The target is a bacterial ABM domain-containing protein.

Target sequence: MAVCTIFDMPGVSQAQYEAVCRDLNHGKLLTSLSDWPGGGILSHTSGPTPTGWRVIDVWESEEDFRRFGEMLGPLMQKHGFPNIQPQVFPVHNLVNRGVGQTR

Starting nanobody, numbered sequentially along its chain: DVQLQESGGGLVQAGGSLRLSCAASGSDARFHSSGWWRQAPGKEREFVARIRKDGSTALADSVKGRFTISIDSAENTLALQMNRLKPEDTAVYYCFAFDSGFYWGQGTQVTVSS

Backbone model:
Amino acid sequence: MAVCTIFDMPGVSQAQYEAVCRDLNHGKLLTSLSDWPGGGILSHTSGPTPTGWRVIDVWESEEDFRRFGEMLGPLMQKHGFPNIQPQVFPVHNLVNRGVGQTR
Amino acid sequence: DVQLQESGGGLVQAGGSLRLSCAASGSDARFHSSGWWRQAPGKEREFVARIRKDGSTALADSVKGRFTISIDSAENTLALQMNRLKPEDTAVYYCFAFDSGFYWGQGTQVTVSS
Repeated sequence: MAVCTIFDMPGVSQAQYEAVCRDLNHGKLLTSLSDWPGGGILSHTSGPTPTGWRVIDVWESEEDFRRFGEMLGPLMQKHGFPNIQPQVFPVHNLVNRGVGQTR
Repeated sequence: DVQLQESGGGLVQAGGSLRLSCAASGSDARFHSSGWWRQAPGKEREFVARIRKDGSTALADSVKGRFTISIDSAENTLALQMNRLKPEDTAVYYCFAFDSGFYWGQGTQVTVSS
């Protein structure tokens, strides 16, 4: 069952976010879904907020998110992120341009 | 808040052993995954070992046969048994844990002298 994860990260900068991305992708930023190690990511959105940085991801399964989380956690610690408790909830409906449309 | 606390680090001669422990406070639930990573000065962070809720383990190739990761069920603590230590094992060792949240400790220094 697909899940959505929301990381709302006060105090986190674009530079910190990009440093983690480079560690995940051999020095390169993440610009294609195939760049995520382990697979299973369906959607990635990130950007600044008034207080920090936000990432919203959709995964094919909670297991895919958990596998990725094992890799992600140590990298966030390395780059000065606070301890993070993302919101995780099941996807009821996902509609994107270029992925099937509902009527 | 979940807090992780490492212990058991120190100075040891090459060929010796150390046992690292990681205790969690502020959570009653077992983590989906927990483990250890390490970082030596001037080097990239390196995965060491992890254990999942179902008991499955993974270890880095550089420590297979020498290190063992386990959960002490009596104390519900994460342990890393490090045998036949080498100077290249010198690093700060960090405990991490993951369920839906991400937690890590402050690290414990392991120094292996030749």

All structures and outcomes here come from computational prediction, and real binding may differ.

## Position 98

Problem: What does proline in place of Phe98 do in the nanobody's CDR3 loop?

Solution: The variant scores far below the starting design and has no reliable pose. Phe98 lies against Phe65, Arg66 and Gly69 on a target helix. Proline removes the aromatic ring and constrains the backbone, either of which could unsettle the loop.

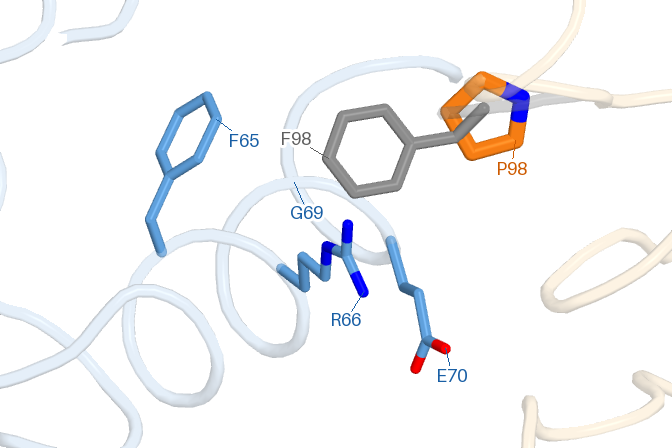
Proline (orange) in place of Phe98 (gray), overlaid on the earlier pose near target Phe65, Arg66 and Gly69 (blue). These views use one predicted model apiece and draw its polar contacts as dashes; the text counts only contacts that most of the models share.

## Positions 50 and 102

Problem: How does the nanobody fare with histidine in place of Arg50 in CDR2 and leucine in place of Phe102 in CDR3?

Solution: Predicted affinity is much lower, and the placement is uncertain. Arg50 forms a salt bridge with target Glu70, which a shorter, mostly neutral histidine is unlikely to keep. Phe102 nestles among target Phe7, Gly69, Leu72, Gly73, Met76 and Pro86, a nonpolar patch that leucine may fill less well.

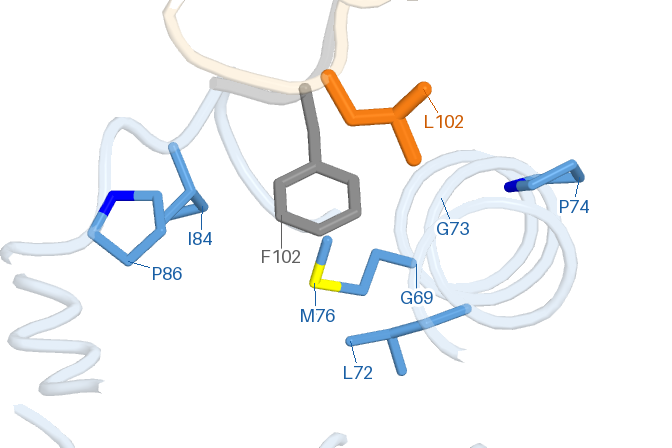
Leucine in place of Phe102, overlaid on the earlier pose near target Leu72, Met76 and Pro86.

## Positions 102 and 103

Problem: What about glutamine in place of Phe102, with methionine in place of Tyr103 next to it?

Solution: The pair is expected to hurt badly, leaving no dependable pose. Glutamine brings a polar amide to Phe102's greasy patch, while methionine lacks the hydroxyl with which Tyr103 may make its hydrogen bond to target Gln85. Either could be responsible.

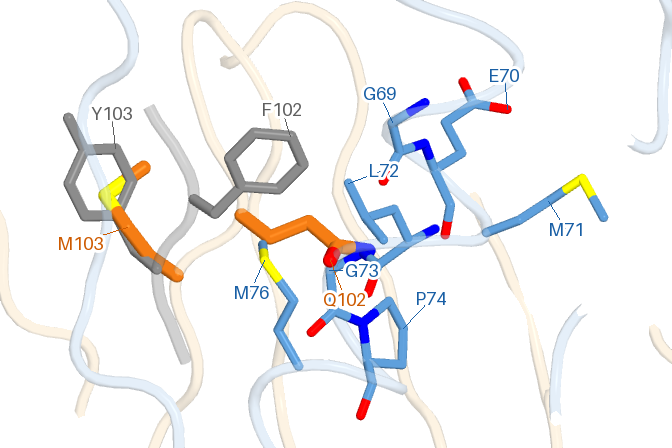
Glutamine in place of Phe102 and methionine in place of Tyr103, overlaid on the earlier pose near target Leu72, Gly73 and Met76.

## Positions 98 and 102

Problem: What follows from tyrosine in place of both Phe98 and Phe102?

Solution: This variant scores below the starting design, and its docking is unclear. Both rings remain, but each gains a hydroxyl. Burying one without a partner may be costly, particularly in the nonpolar surroundings of position 102.

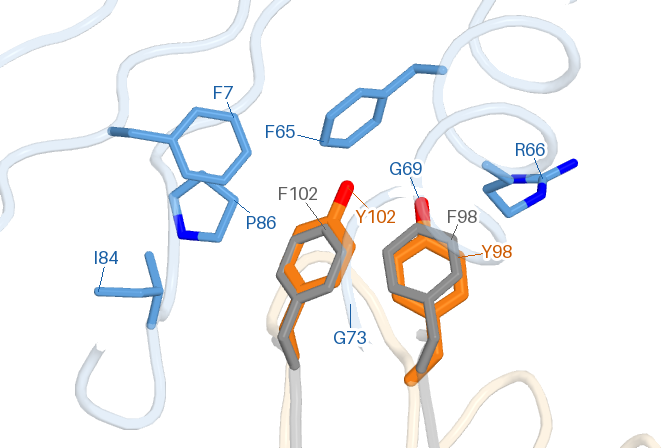
Tyrosine in place of Phe98 and Phe102, with target Phe7, Phe65, Arg66 and Ile84.

## Positions 98 and 101

Problem: How does CDR3 respond to glycine in place of Phe98 and alanine in place of Gly101?

Solution: The changes are predicted to destabilize the complex greatly, and no trustworthy pose emerges. Glycine gives up Phe98's packing on the target helix and may loosen the loop. Gly101 only grazes target Ile84, Gln85 and Pro86, and alanine's own effect there is unknown.

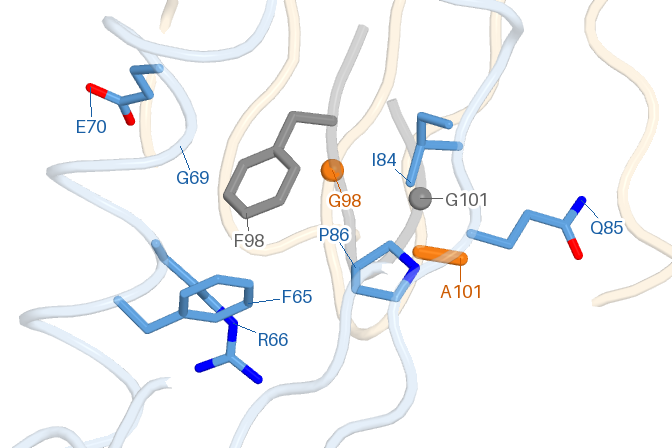
Glycine in place of Phe98 and alanine in place of Gly101, with target Phe65, Arg66 and Gln85.

## Positions 100 and 102

Problem: What is the effect of glycine in place of Ser100 and isoleucine in place of Phe102?

Solution: Predicted affinity is far lower, with no settled placement. Ser100 merely brushes target Pro86, so it has little contact to lose. Branched isoleucine may be a poor match for the space that Phe102's flat ring fills, though added flexibility from glycine could also matter.

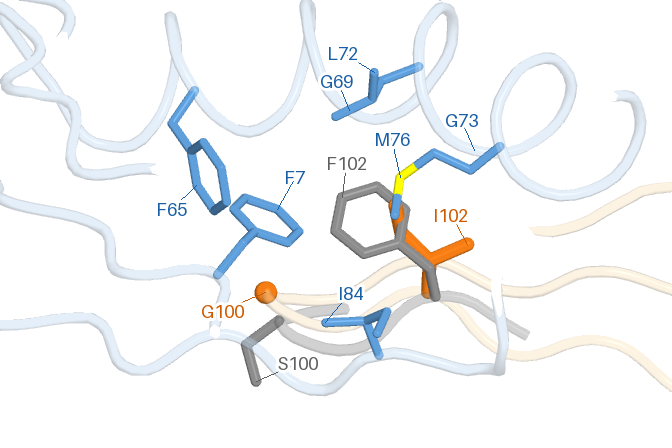
Glycine in place of Ser100 and isoleucine in place of Phe102, with target Phe7, Leu72 and Met76.

## Positions 33 and 101

Problem: What happens with threonine in place of Ser33 in CDR1 and aspartate in place of Gly101?

Solution: Together they are expected to hurt severely, and the pose becomes unreliable. Ser33 hydrogen-bonds to target Glu70, and threonine's extra methyl might crowd that contact. Aspartate puts a charge beside the uncharged target loop from Ile84 to Pro86, which offers nothing to balance it.

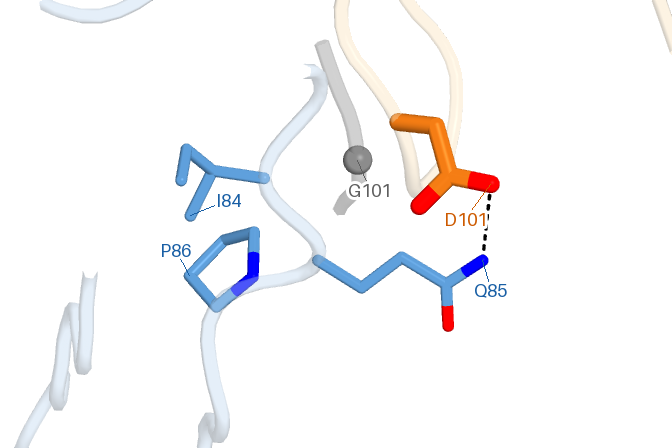
Aspartate in place of Gly101, with target Ile84, Gln85 and Pro86.

## Positions 28 and 30

Problem: How does glutamate in place of both Asp28 and Arg30 in CDR1 compare?

Solution: It scores about level with the starting design, which remains the running best. Neither position has a lasting target contact before or after, which probably explains why even a charge reversal passes unnoticed.

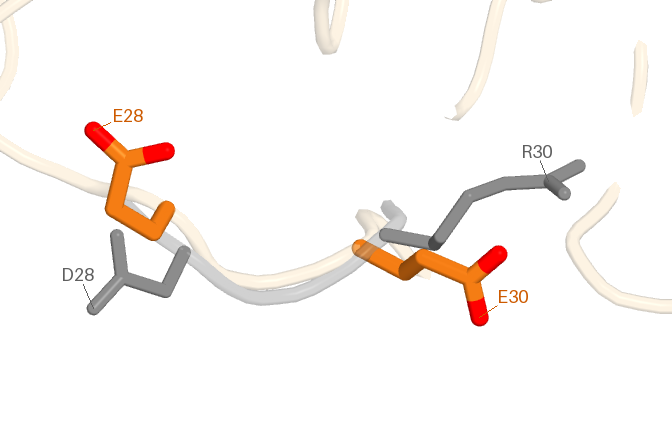
Glutamate in place of Asp28 and Arg30, with no target residue near enough to draw.

## Positions 32 and 100

Problem: What comes of tyrosine in place of His32 in CDR1 and asparagine in place of Ser100?

Solution: Predicted affinity is higher, and both changes enter the running best. His32 rests on target Arg66 and hydrogen-bonds to it. The longer Tyr32 still rests there, but also touches target Glu70 and hydrogen-bonds to Glu63. Asn100 reaches target Val88, where serine only skimmed Pro86. Greater reach at either position may account for the gain.

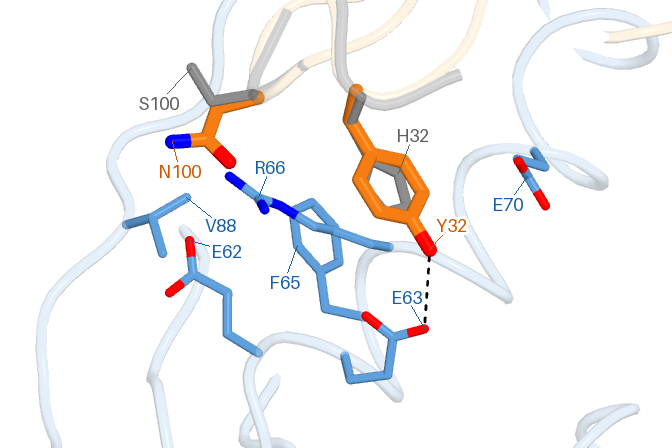
Tyrosine in place of His32 and asparagine in place of Ser100, with target Glu63, Arg66, Glu70 and Val88.

## Positions 52 and 102

Problem: How does the running best respond to lysine in place of Arg52 in CDR2 and methionine in place of Phe102?

Solution: The variant scores far below it and cannot be placed with confidence. Lysine keeps the charge of Arg52, which pairs with target Glu70, but loses its forked hydrogen-bonding tip. Methionine stays nonpolar but lacks Phe102's rigid ring. Shape may therefore matter at one or both sites.

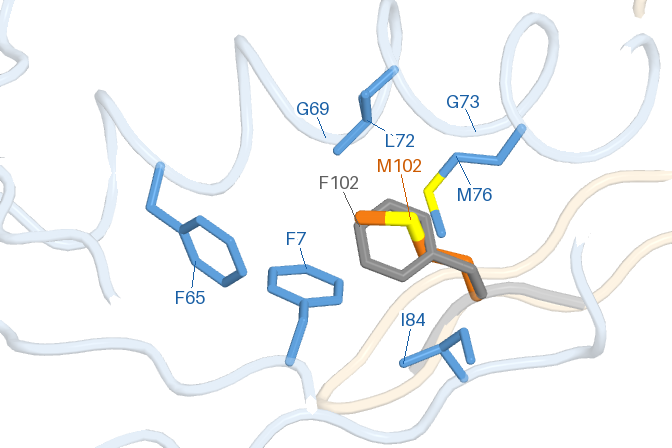
Methionine in place of Phe102, with target Phe7, Phe65, Leu72 and Met76.

## Positions 32 and 103

Problem: What does leucine in place of both Tyr32 and Tyr103 do?

Solution: It is predicted to destabilize the complex sharply, leaving the pose in doubt. The tyrosines hydrogen-bond to target Glu63 and Gln85, respectively. Leucine's side chain can make neither bond, and it lacks the flat face that Tyr32 lays on target Arg66.

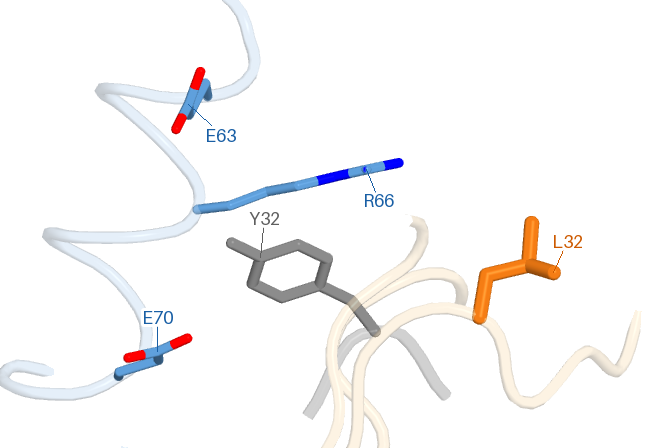
Leucine in place of Tyr32, with target Glu63, Arg66 and Glu70.

## Position 101

Problem: What happens with phenylalanine in place of Gly101?

Solution: This single change is expected to help, and it joins the running best. Where glycine hardly met the target loop, Phe101 lies against its Asn83, Ile84 and Gln85, probably burying more surface. Neighbors adjust too: the nanobody's Asn100 leaves target Val88 for Phe65 and a hydrogen bond to Glu62, while its Phe98 trades target Phe65 for Glu70.

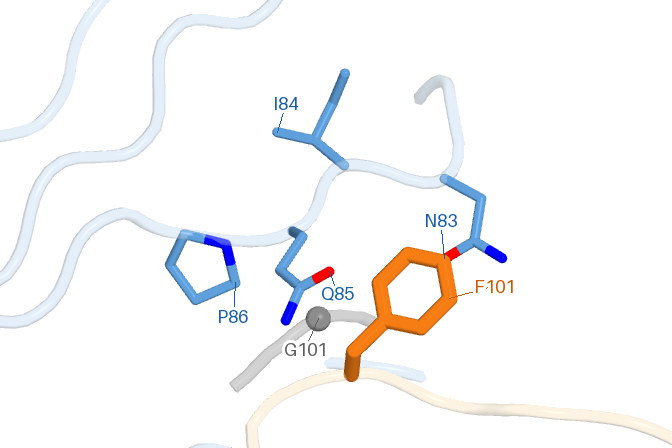
Phenylalanine in place of Gly101, with target Asn83, Ile84 and Gln85.

## Positions 32 and 98

Problem: How do isoleucine in place of Tyr32 and leucine in place of Phe98 fare?

Solution: Predicted affinity is far lower, and no clear pose remains. Tyr32 covers target Glu63, Arg66 and Glu70, and Phe98 meets Arg66, Gly69 and Glu70 on the same helix. Branched aliphatic side chains offer this charged surface neither a flat ring nor a hydrogen bond, which may explain the drop.

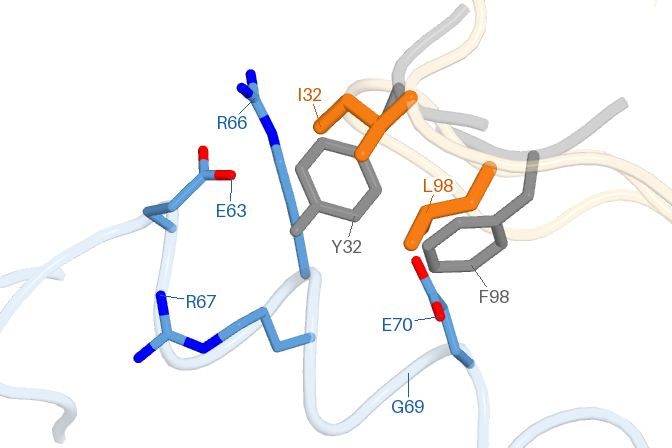
Isoleucine in place of Tyr32 and leucine in place of Phe98, with target Glu63, Arg66 and Glu70.

## Positions 32 and 98 again

Problem: What about phenylalanine in place of Tyr32 and asparagine in place of Phe98?

Solution: The variant scores above the running best and replaces it. Phe32 gives up the hydrogen bond to target Glu63 but packs along Glu63, Arg66 and Arg67, suggesting that the ring matters more than the hydroxyl. Asn98 exchanges aromatic packing for a hydrogen bond to target Arg66's backbone, and the nanobody's Asn100 also gains one to Arg66. The credit cannot be divided between the changes.

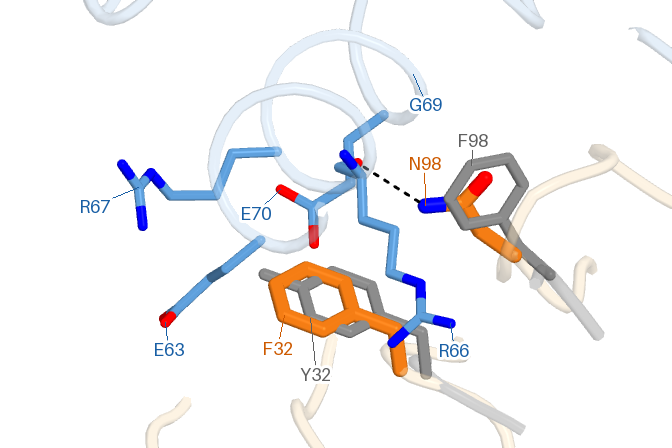
Phenylalanine in place of Tyr32 and asparagine in place of Phe98, with target Glu63, Arg66 and Arg67.

## Positions 30 and 53

Problem: What follows from proline in place of Arg30 and asparagine in place of Lys53 in CDR2?

Solution: Predicted affinity is essentially unchanged, and neither change is kept. Position 30 stays clear of the target. Asn53 makes no steady contact but removes a positive charge near target Arg66, so that repulsion seems to cost little.

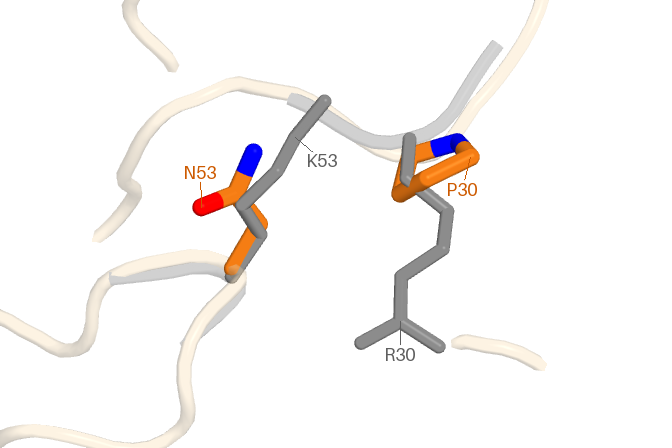
Proline in place of Arg30 and asparagine in place of Lys53, with no target residue within drawing range.

## Positions 98 and 101 again

Problem: What is the effect of histidine in place of Asn98 and serine in place of Phe101?

Solution: The pair is expected to hurt. His98 keeps the hydrogen bond to target Arg66's backbone and adds contact with Gly69 and Glu70. Ser101, however, touches only target Gln85, losing Asn83 and Ile84. That smaller footprint is the likelier cause, though histidine is not tested alone.

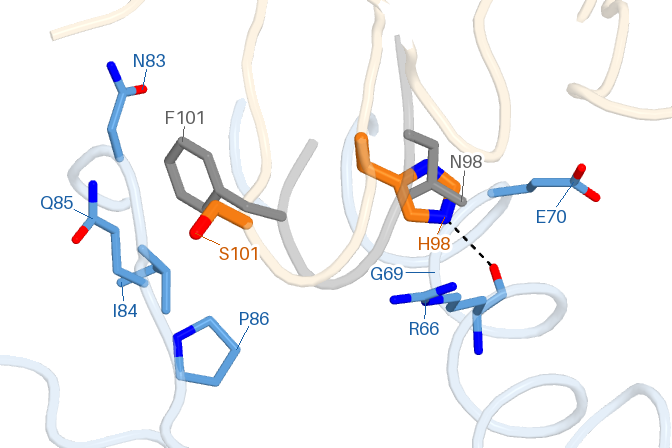
Histidine in place of Asn98 and serine in place of Phe101, with target Arg66, Asn83, Ile84 and Gln85.

## Position 32

Problem: What does tryptophan in place of Phe32 do?

Solution: This change alone is predicted to destabilize the complex greatly, with no reliable pose. Phe32 fits against target Glu63, Arg66 and Arg67, and the double ring is probably too bulky to sit the same way.

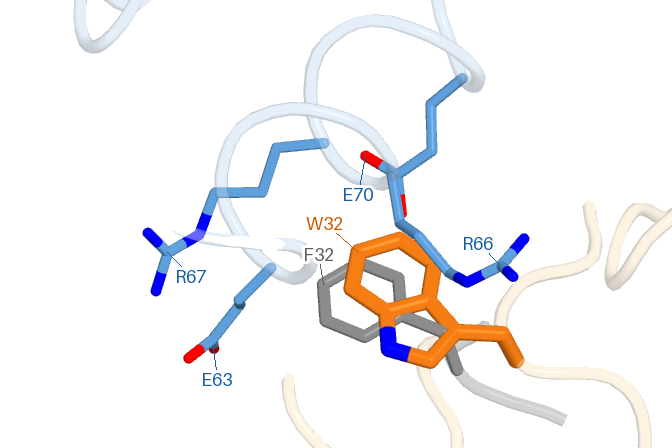
Tryptophan in place of Phe32, with target Glu63, Arg66 and Arg67.

## What this target wants

The best design overall carries Phe32, Asn98, Asn100 and Phe101. It scores far above the starting design, and its interface is predicted with confidence.

Its sequence: DVQLQESGGGLVQAGGSLRLSCAASGSDARFFSSGWWRQAPGKEREFVARIRKDGSTALADSVKGRFTISIDSAENTLALQMNRLKPEDTAVYYCFANDNFFYWGQGTQVTVSS

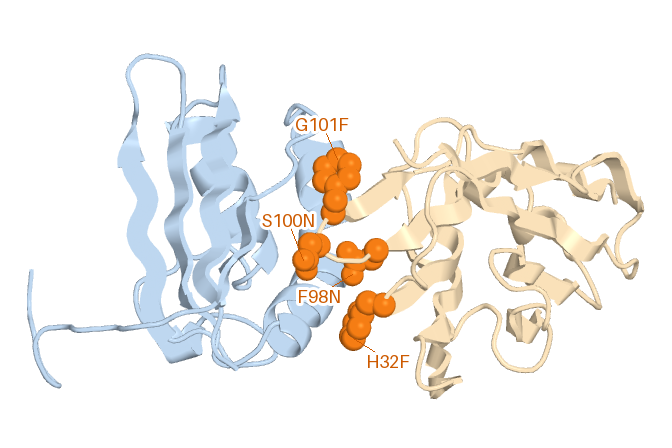
The final complex, with the target pale blue, the nanobody pale orange and the changed side chains as orange spheres.

The predictions favor a single aromatic ring at nanobody position 32, against target Glu63, Arg66 and Arg67, and phenylalanine at 101, against the target's Asn83 to Gln85 loop. Between these, they favor polar partners for the charged helix: the nanobody's Asn98, Asp99 and Asn100 engage target Arg66, with Asn100 also reaching Glu62, while its Ser33 and Arg52 hold target Glu70.

They also favor keeping the nanobody's Phe102, which ends up against target Glu70, Gly73 and Pro74. Every variant replacing it scores lower, though each carries a second change. Framework residues complete the interface, with Trp37 and Trp104 on target Pro74 and Glu44 paired with target Lys78.

The predictions disfavor tryptophan at 32 and proline at 98 most directly. Paired changes also argue against aliphatic side chains at 32 or 98 and small or acidic ones at 101. Positions 28, 30 and 53 appear tolerant of the changes tried.